A minibinder against a Planctomycetota phage tail protein

The binder covered a patch of beta strands, their adjoining loops and a small helical stretch on a phage tail protein from Planctomycetota, with many aromatic and aliphatic side chains among the polar ones. Every structure and effect described here was computed rather than measured.

The target, possibly one domain of the full protein: MTHRFGIDGKIYSQADGHKGGAGWNEIAGVEDVSLGLEDEEADLTTRDMPGFRAVVQGLRSWDVEFTVVWDPSEATFESLRAAYFGRTRIGLRVLDGDAATSGSQGPQADYVITRFSRGEQRGDVMVANVMAKLTRSDDPPEWFEAP

The starting binder, 86 residues long: SNLYEILMKLMPKLIKMLNKDADDIDDEELEEYRKEFRKIPKEYNKKVKKKEGEDEYYETFPLMILFYNVMNMILAKKAEKKKKKQ

Structure prediction before any mutation:
């Protein structure tokens, strides 16, 4: 059984990488943000470090999953699509709140988009199912916290 | 360089707390874990800026994400319980 932790949060992108400067943009139309967590690992006996370590190592390819409104006229949608098809890294900031709200926090790092597929229609709106994975970069990951 | 080991020591305790019913979760213990977590990202970011620990960034960072997610799941479980009582 897999538990996906949903965040009432926002995702911001920077096409030049997470240290590419001030050009962070909120990705429009984002819903269902999930940072992967496997429920089976939550039931493991906690004092056996070798067994728990193996589970943690299996979770190192940490996924950010979300949906985004399929809107080619939106610059942030096109940035995700371009990063996917170009196989280029993109800076992401995945926050548990608005970046303007003091205390909003979460991972800020370079990611690669590994899934960008047309999803189910939600009412009159088509979505893309997006998966991003942490990638190695000259700019190591950082933890963002809004002042 | 010890941030990974700190997280690996704390994570099983946090997961055990997540598996409890909301009423059985000790609020003081939860607050202790929240205070411990607040220190970890600050120390991590300092190490990144100083280039200390090199490749362990990529081993430690996913654990920070995991810890934070489990913390938020515990908080959400408790908040849902309060709404049902109201």
């Amino acid at each position: 059984m897999t538990h996906r932790f949903g965040i009432d949060g926002k995702i911001y992108s920077q096409a030049d990488g997470h240290k590419g400067g001030a050009g962070w943009n909120e990705i429009a139309g984002v819903e269902d943000v999930s940072l992967g967590l496997e429920d089976e690992e939550a039931d493991l006996t906690t004092r056996d470090m070798p067994g728990f370590r193996a589970v943690v190592q299996g979770l190192r390819s940490w996924d950010v999953e979300f949906t985004v409104v399929w809107d080619p006229s939106e610059a942030t949608f096109e940035s995700l699509r371009a990063a996917y098809f170009g196989r280029t890294r993109i800076g992401l900031r995945v926050l548990d709140g608005d970046a303007a709200t003091s205390g909003s926090q979460g991972p800020q790092a370079d990611y690669v988009i590994t899934r960008f597929s047309r999803g189910e229609q939600r009412g009159d709106v088509m979505v893309a199912n997006v998966m991003a994975k942490l990638t190695r970069s000259d700019d190591p990951p950082e933890w963002f916290e809004a002042p | 360089s010890n941030l990974y080991e700190i997280l690996m020591k704390l994570m099983p305790k946090l997961i055990k707390m997540l598996n409890k019913d909301a009423d059985d979760i000790d609020d003081e213990e939860l607050e202790e874990y929240r205070k411990e977590f607040r220190k970890i990202p600050k120390e991590y970011n300092k190490k990144v800026k100083k280039k200390e620990g090199e490749d362990e960034y990529y081993e430690t960072f996913p654990l920070m994400i995991l810890f934070y997610n489990v913390m938020n799941m515990i908080l959400a479980k408790k908040a849902e319980k309060k709404k049902k009582k109201q």

The binder's first helix lay against target Phe52, its second met target Pro140, Pro141 and Trp143, and its third ran across the strands. Each trial edited the best design so far, called the template, and was compared with it.

The first trial, Leu63→Met + Asn69→Pro + Met73→Ala + Leu75→Ala, was predicted to bind far less strongly. In the template's third helix, Leu63 had touched target Val56, Asn69 target Phe5, and Met73 target His3 and Leu37, while Leu75 had no regular partner. The variant could not be placed reliably. A mid-helix proline is a natural suspect, but it was not tested alone.

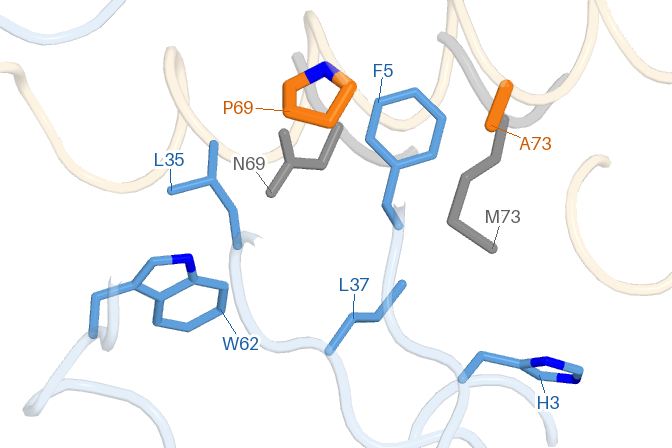
Asn69→Pro and Met73→Ala laid onto the earlier pose near target His3, Phe5 and Leu37, with old side chains gray, new ones orange and target residues blue. Each close-up shows one of several predicted models, with close polar atoms joined by dashes; the discussion ignores those that don't recur across predictions.

Asn45→Glu + Val48→Ala + Glu59→Ile + Pro62→Asp produced much looser predicted binding. Binder Asn45 had hydrogen-bonded to the backbone of target Trp143, and Val48 had rested on target Pro140; the other two positions only grazed the target around Arg60. No dependable pose emerged, and the blame could not be divided.

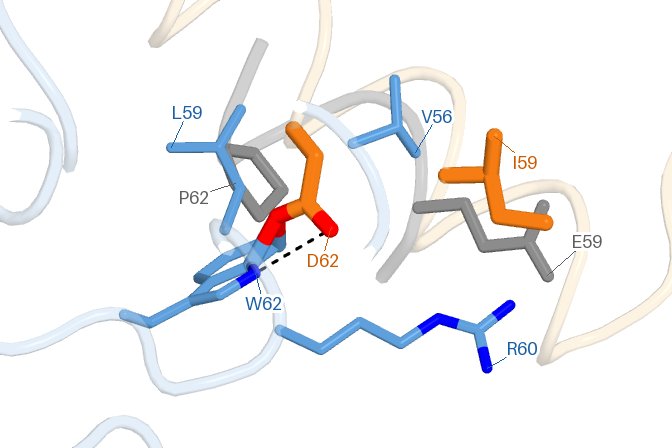
Pro62→Asp and Glu59→Ile near target Leu59, Arg60 and Trp62.

Under Phe37→Tyr, the computed affinity moved downward. The phenylalanine, in the second helix, had packed against target Trp143, whereas the tyrosine merely brushed target Gln105. The added hydroxyl may have displaced the ring, a loss that a new contact between binder Tyr68 and target Phe5 did not repay.

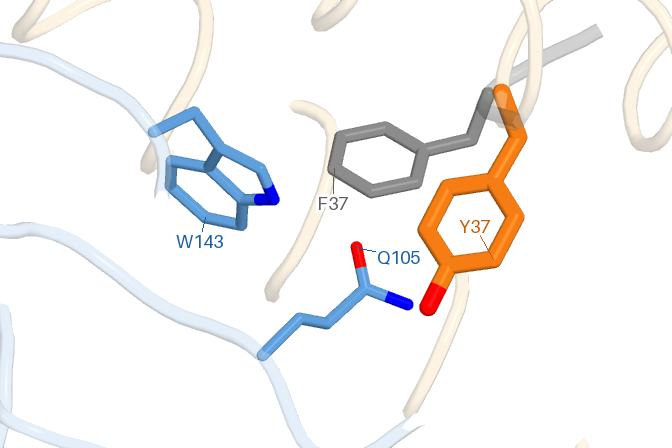
Phe37→Tyr beside target Gln105 and Trp143.

With Met64→Phe, the modelled complex seemed far more loosely bound. Both side chains reached from the third helix to target Trp143, so the contacts did not explain the drop. Perhaps a rigid ring fitted poorly where a flexible methionine could adapt.

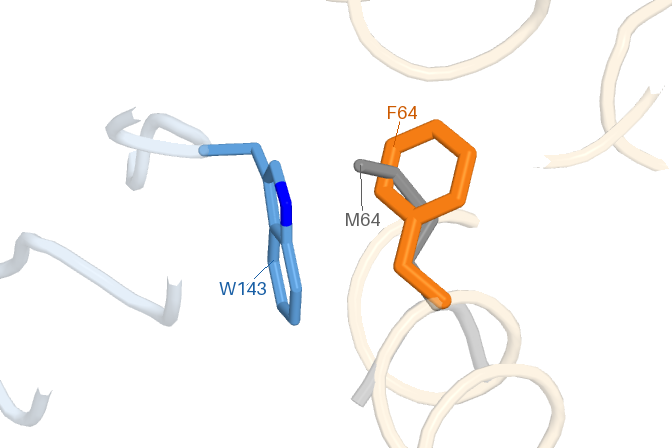
Met64→Phe beside target Trp143.

When Leu63→Gly was introduced, predicted binding declined steeply. The leucine had leaned on target Val56, and without it the binder found no convincing placement. Glycine removes a hydrophobic side chain and also favors helices poorly, so the third helix itself may have suffered.

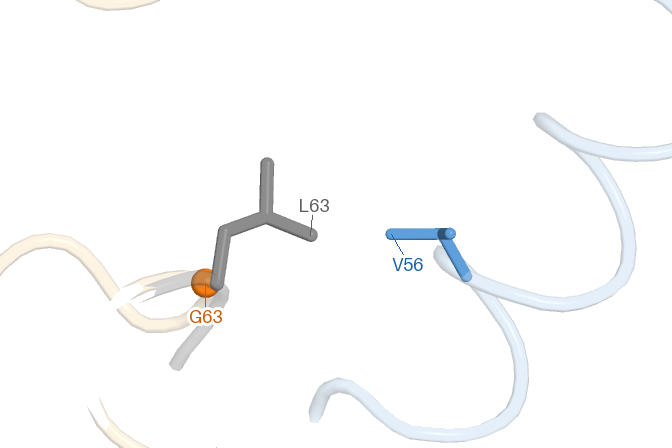
Leu63→Gly laid onto the earlier pose beside target Val56.

With Phe37→Ile + Val48→Lys + Tyr58→Lys + Leu66→Ile, the binder was expected to grip much worse. Tyr58 had lain on target Arg136 and Pro141 and hydrogen-bonded to the Ser137 backbone, Leu66 had met target Leu37 and Trp62, and Phe37 and Val48 had covered target Trp143 and Pro140. Disturbing all these together, partly with charges, probably explained why the pose became uncertain. The starting design remained the template.

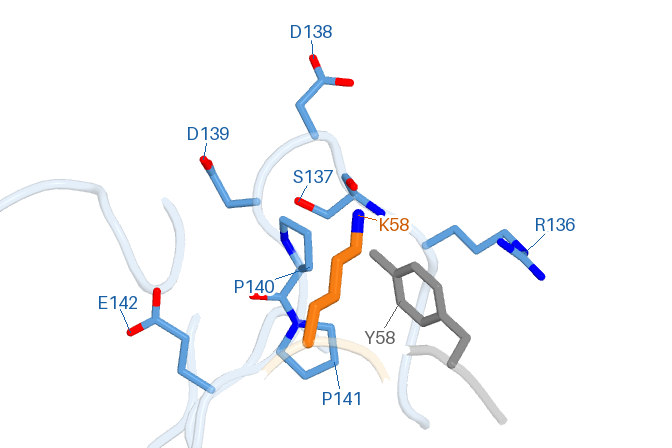
Tyr58→Lys laid onto the earlier pose near target Arg136, Ser137 and Pro141.

Edited by Pro62→Glu, the binder was predicted to bind more strongly. The proline, in the third helix, had scarcely reached target Arg60 and Trp62, while the glutamate packed against that tryptophan. Replacing proline also restores a backbone NH, which may have let the helix settle better. The gain came despite lost contacts, including binder Asp55's salt bridge to target Arg136 and binder Leu63's touch on target Val56. This variant became the template.

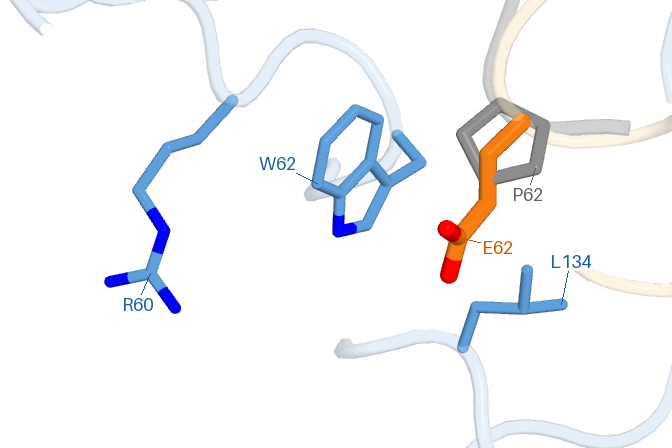
Pro62→Glu near target Arg60, Trp62 and Leu134.

Phe61→Met produced roughly equivalent predicted binding. The phenylalanine, also in the third helix, had sat among target Pro107, Leu134, Pro141, Glu142 and Trp143, and methionine kept all of these but Leu134. Nonpolar bulk apparently mattered more here than aromaticity.

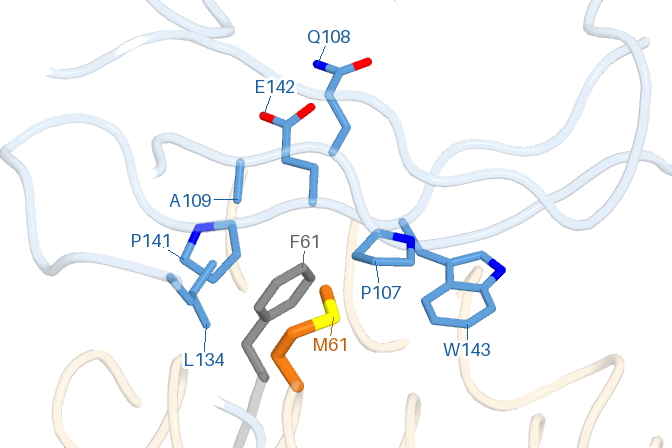
Phe61→Met among target Pro107, Leu134, Pro141 and Trp143.

Under Tyr58→Trp, the computed affinity hardly moved. The larger ring kept target Arg136 and Pro141 and added Leu134 and Thr135, but gave up the hydrogen bond to the Ser137 backbone. Broader packing seems to have balanced the lost bond.

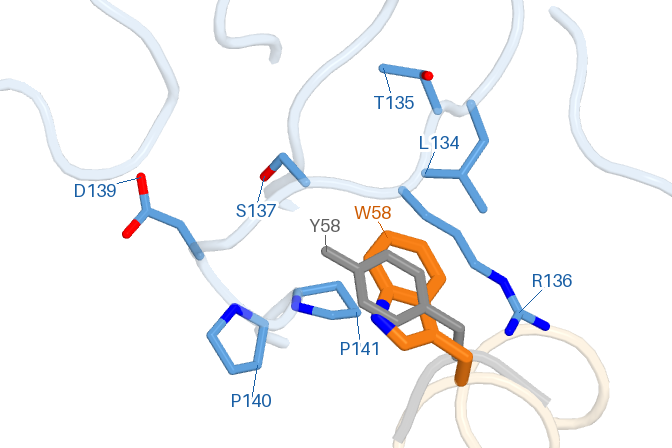
Tyr58→Trp near target Leu134, Thr135, Arg136 and Pro141.

With Phe61→Tyr, the modelled complex seemed more loosely bound. The tyrosine formed hydrogen bonds to the backbone of target Gln108 and Glu142 but no longer packed on target Trp143. Since the tolerated methionine had kept that contact, I would infer that it was worth more than the new bonds.

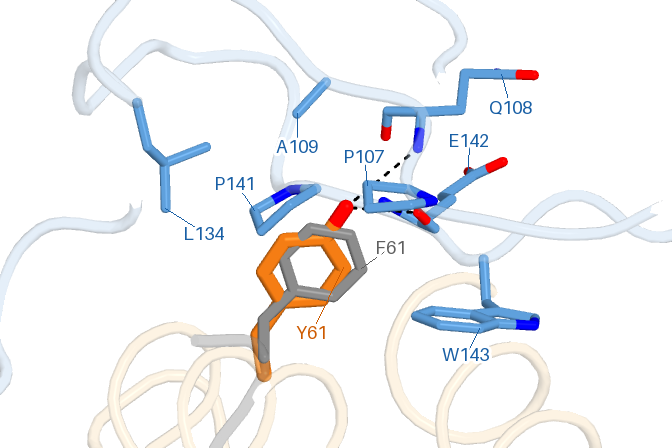
Phe61→Tyr near target Gln108, Glu142 and Trp143.

When Leu66→Trp was introduced, predicted binding held steady. In this template the leucine touched target Leu59, whereas the tryptophan reached target Leu37 and Trp62. This part of the third helix apparently had room for a larger hydrophobe but gained nothing from it, so the template kept leucine.

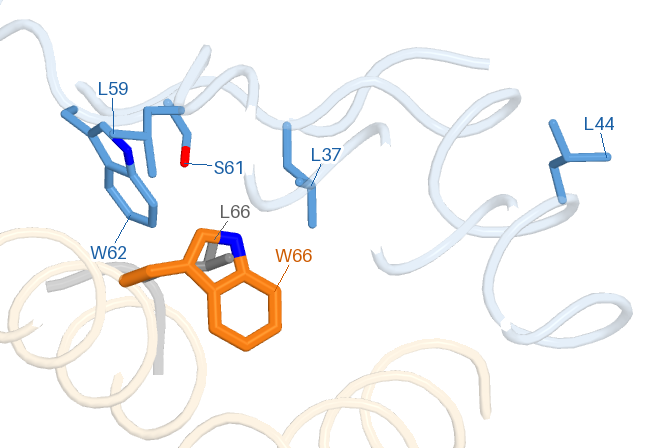
Leu66→Trp near target Leu37, Leu59 and Trp62.

With Pro41→Ser + Tyr58→Trp + Tyr68→Trp + Asn69→Ala, the binder was expected to grip better. Ser41 stayed against target Trp143, and Trp58 repeated the packing that had been neutral by itself. In the third helix, Trp68 kept the tyrosine's contacts with target Asp96, Gln105 and Trp143, including a hydrogen bond to Asp96, and spread onto Ile7, Leu35, Val94, Gly106 and Pro107. Next door, Asn69 had touched target Leu35 and bonded to the target Ser61 backbone, while Ala69 lay on target Phe5. A smaller neighbor may have helped the ring settle into this largely nonpolar hollow, though no single edit could be credited. All four were carried into the new template.

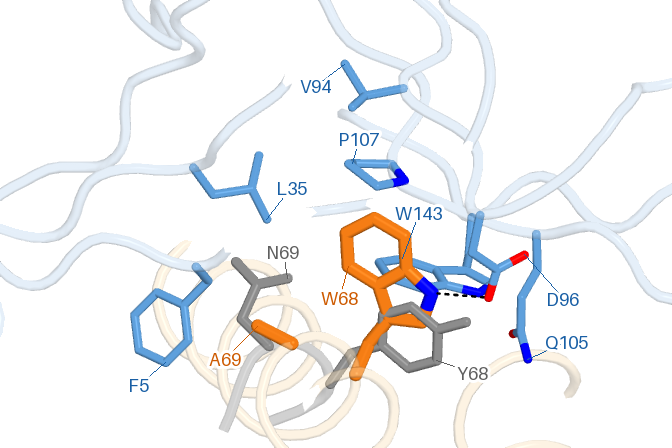
Tyr68→Trp and Asn69→Ala near target Phe5, Leu35, Val94, Asp96 and Trp143.

Edited by Trp68→Phe, the binder was predicted to bind about as strongly. Phenylalanine occupied most of the same hollow, losing target Val94 and the hydrogen bond to target Asp96. Binder Asn72 lost its bond to that aspartate too, suggesting that ring packing counted for more than either bond.

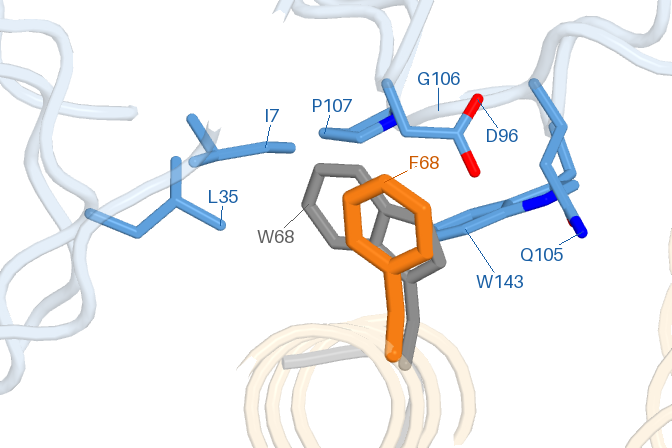
Trp68→Phe among target Ile7, Leu35, Asp96, Pro107 and Trp143.

Tyr57→Ile + Trp58→Tyr + Trp68→Phe + Met73→Ala produced essentially equivalent predicted binding. Ile57 kept target Pro141 but released Pro140, Tyr58 regained its bond to the target Ser137 backbone, and Phe68 still filled much of the hollow. Ala73 only skimmed target Phe5, which the methionine had packed against, but binder Val70 moved onto it, perhaps compensating.

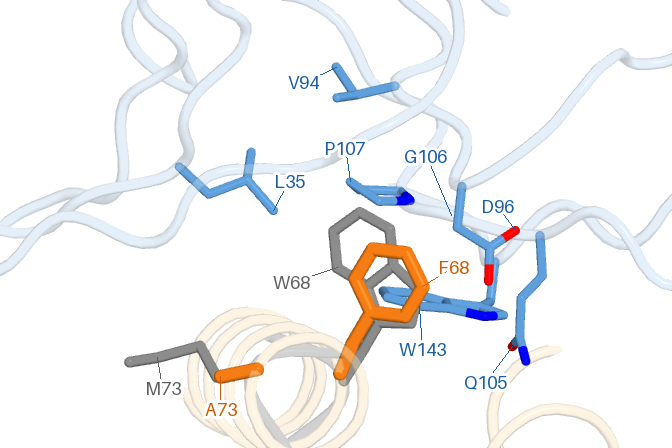
Trp68→Phe and Met73→Ala, with target Leu35, Asp96, Pro107 and Trp143.

Under Glu62→Thr, the computed affinity stayed about level. Both residues packed on target Trp62 and hydrogen-bonded to it through the binder's backbone. The earlier gain at this position therefore probably owed more to removing proline than to adding a negative charge.

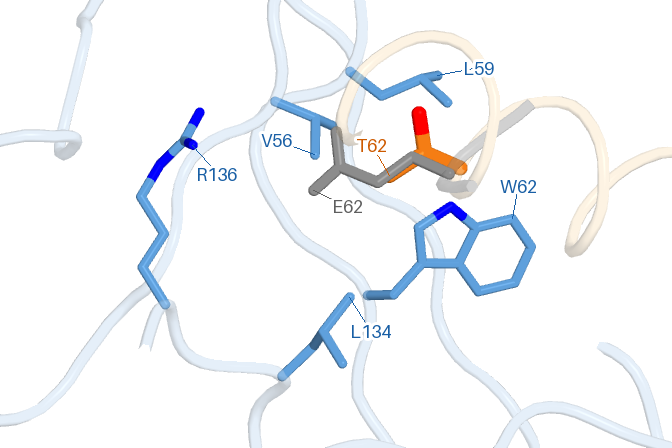
Glu62→Thr near target Leu59, Trp62 and Arg136.

With Trp58→Tyr + Leu63→Met + Ile65→Met + Met73→Ala, the modelled complex seemed about as tightly bound. Tyr58 again bonded to the target Ser137 backbone, Met63 retained target Val56, and Met65 retained target Trp62 and Pro107, as one might expect of conservative swaps. Ala73 let go of target Phe5 with no net penalty. Two of these edits had been in the first trial, which pointed more firmly to its Asn69→Pro or Leu75→Ala, although the template had since changed.

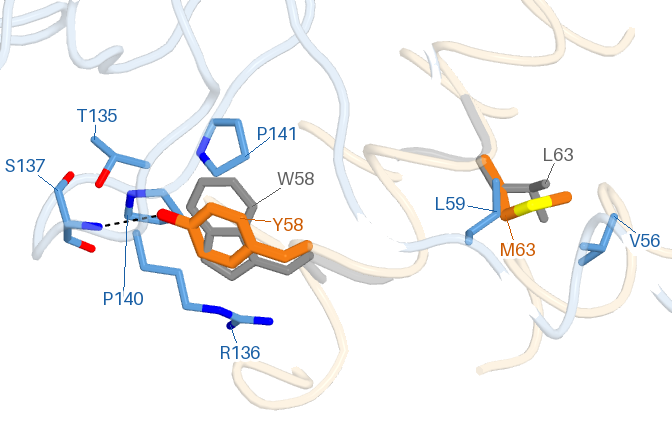
Trp58→Tyr and Leu63→Met near target Val56, Arg136, Ser137 and Pro141.

When Tyr57→Thr was introduced, predicted binding held steady. The tyrosine had covered target Pro140 and Pro141, and the threonine made no lasting contact. Other binder residues also packed on those prolines, which may have made this ring dispensable.

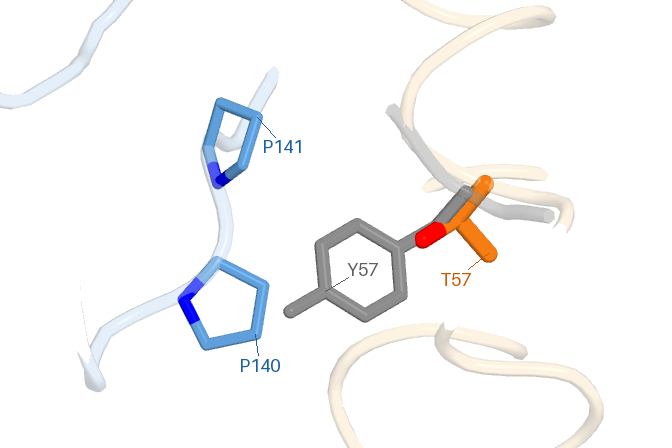
Tyr57→Thr beside target Pro140 and Pro141.

With Tyr44→Leu + Val48→Asp + Ile65→Leu + Leu66→Phe, the binder was expected to grip worse. In the second helix, Tyr44 had packed on target Pro141 and bonded to its backbone, and Val48 had covered target Pro140; neither replacement stayed in contact. Leu65 kept target Trp62 and Pro107 and added Trp143, while Phe66 left target Phe5 and Trp62 for Leu37, Leu44 and Phe52. The second-helix losses were a plausible cause, but were not isolated.

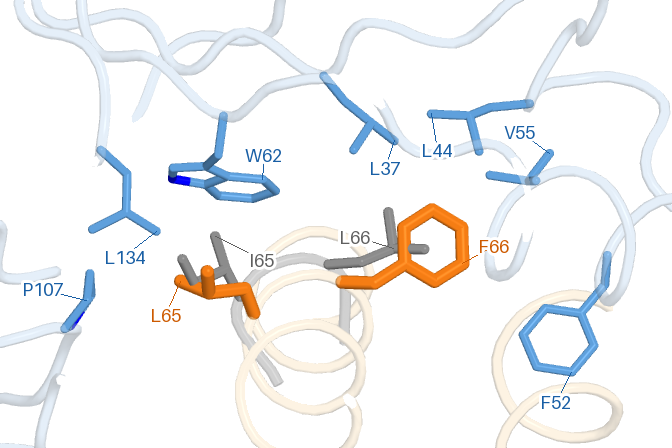
Leu66→Phe and Ile65→Leu near target Leu37, Leu44, Phe52, Trp62 and Pro107.

Edited by Asn45→Val, the binder was predicted to bind about as strongly. Valine kept the packing on target Trp143 but could not replace the asparagine's hydrogen bond to its backbone. That bond appeared dispensable, although a new salt bridge from binder Glu62 to target Arg136 may have offset its loss.

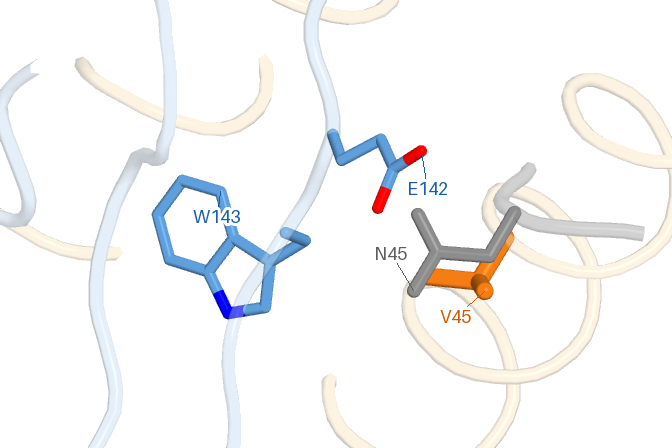
Asn45→Val beside target Glu142 and Trp143.

The best design overall was the template carrying Pro41→Ser + Tyr58→Trp + Pro62→Glu + Tyr68→Trp + Asn69→Ala. It was predicted to bind far better than the starting design, with a confidently modelled interface.

Its sequence: SNLYEILMKLMPKLIKMLNKDADDIDDEELEEYRKEFRKISKEYNKKVKKKEGEDEYWETFELMILFWAVMNMILAKKAEKKKKKQ

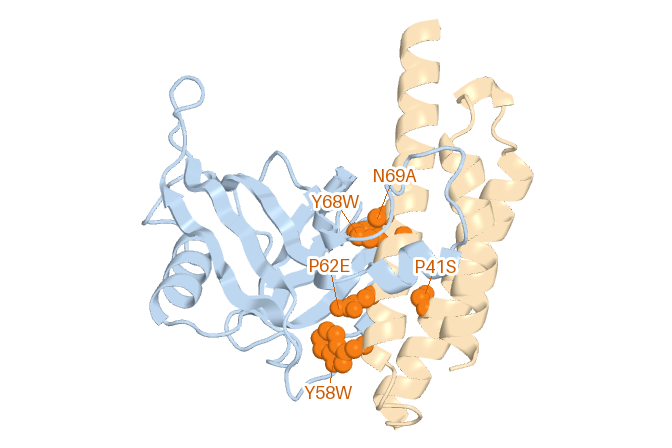
The whole final complex, with the target pale blue, the binder pale orange and side chains that differ from the start as orange spheres.

For this target, the predictions favor close nonpolar packing around its Trp143, Pro107 and Pro141. The binder positions facing Trp143 were the most demanding: phenylalanine at 37, methionine at 64, and phenylalanine or methionine at 61. They also favor tryptophan or phenylalanine at 68, over target Leu35 and Pro107, seen at its best alongside alanine at 69 and serine at 41. Position 62, facing target Trp62, did well with a free backbone NH, from either glutamate or threonine. Position 58 accepted tyrosine or tryptophan, and 63, 65 and 66 accepted more than one hydrophobe. Tyr44 and Val48 seem worth keeping, though they were changed only in groups, and the first helix's contact with target Phe52 went untested. Positions 45, 57 and 73 were more forgiving.

The predictions argue against tyrosine at 37 or 61, phenylalanine at 64, glycine at 63, and proline at 62 and probably 69. They gave little reward for individual side-chain hydrogen bonds, least of all when these came at the cost of packing on target Trp143.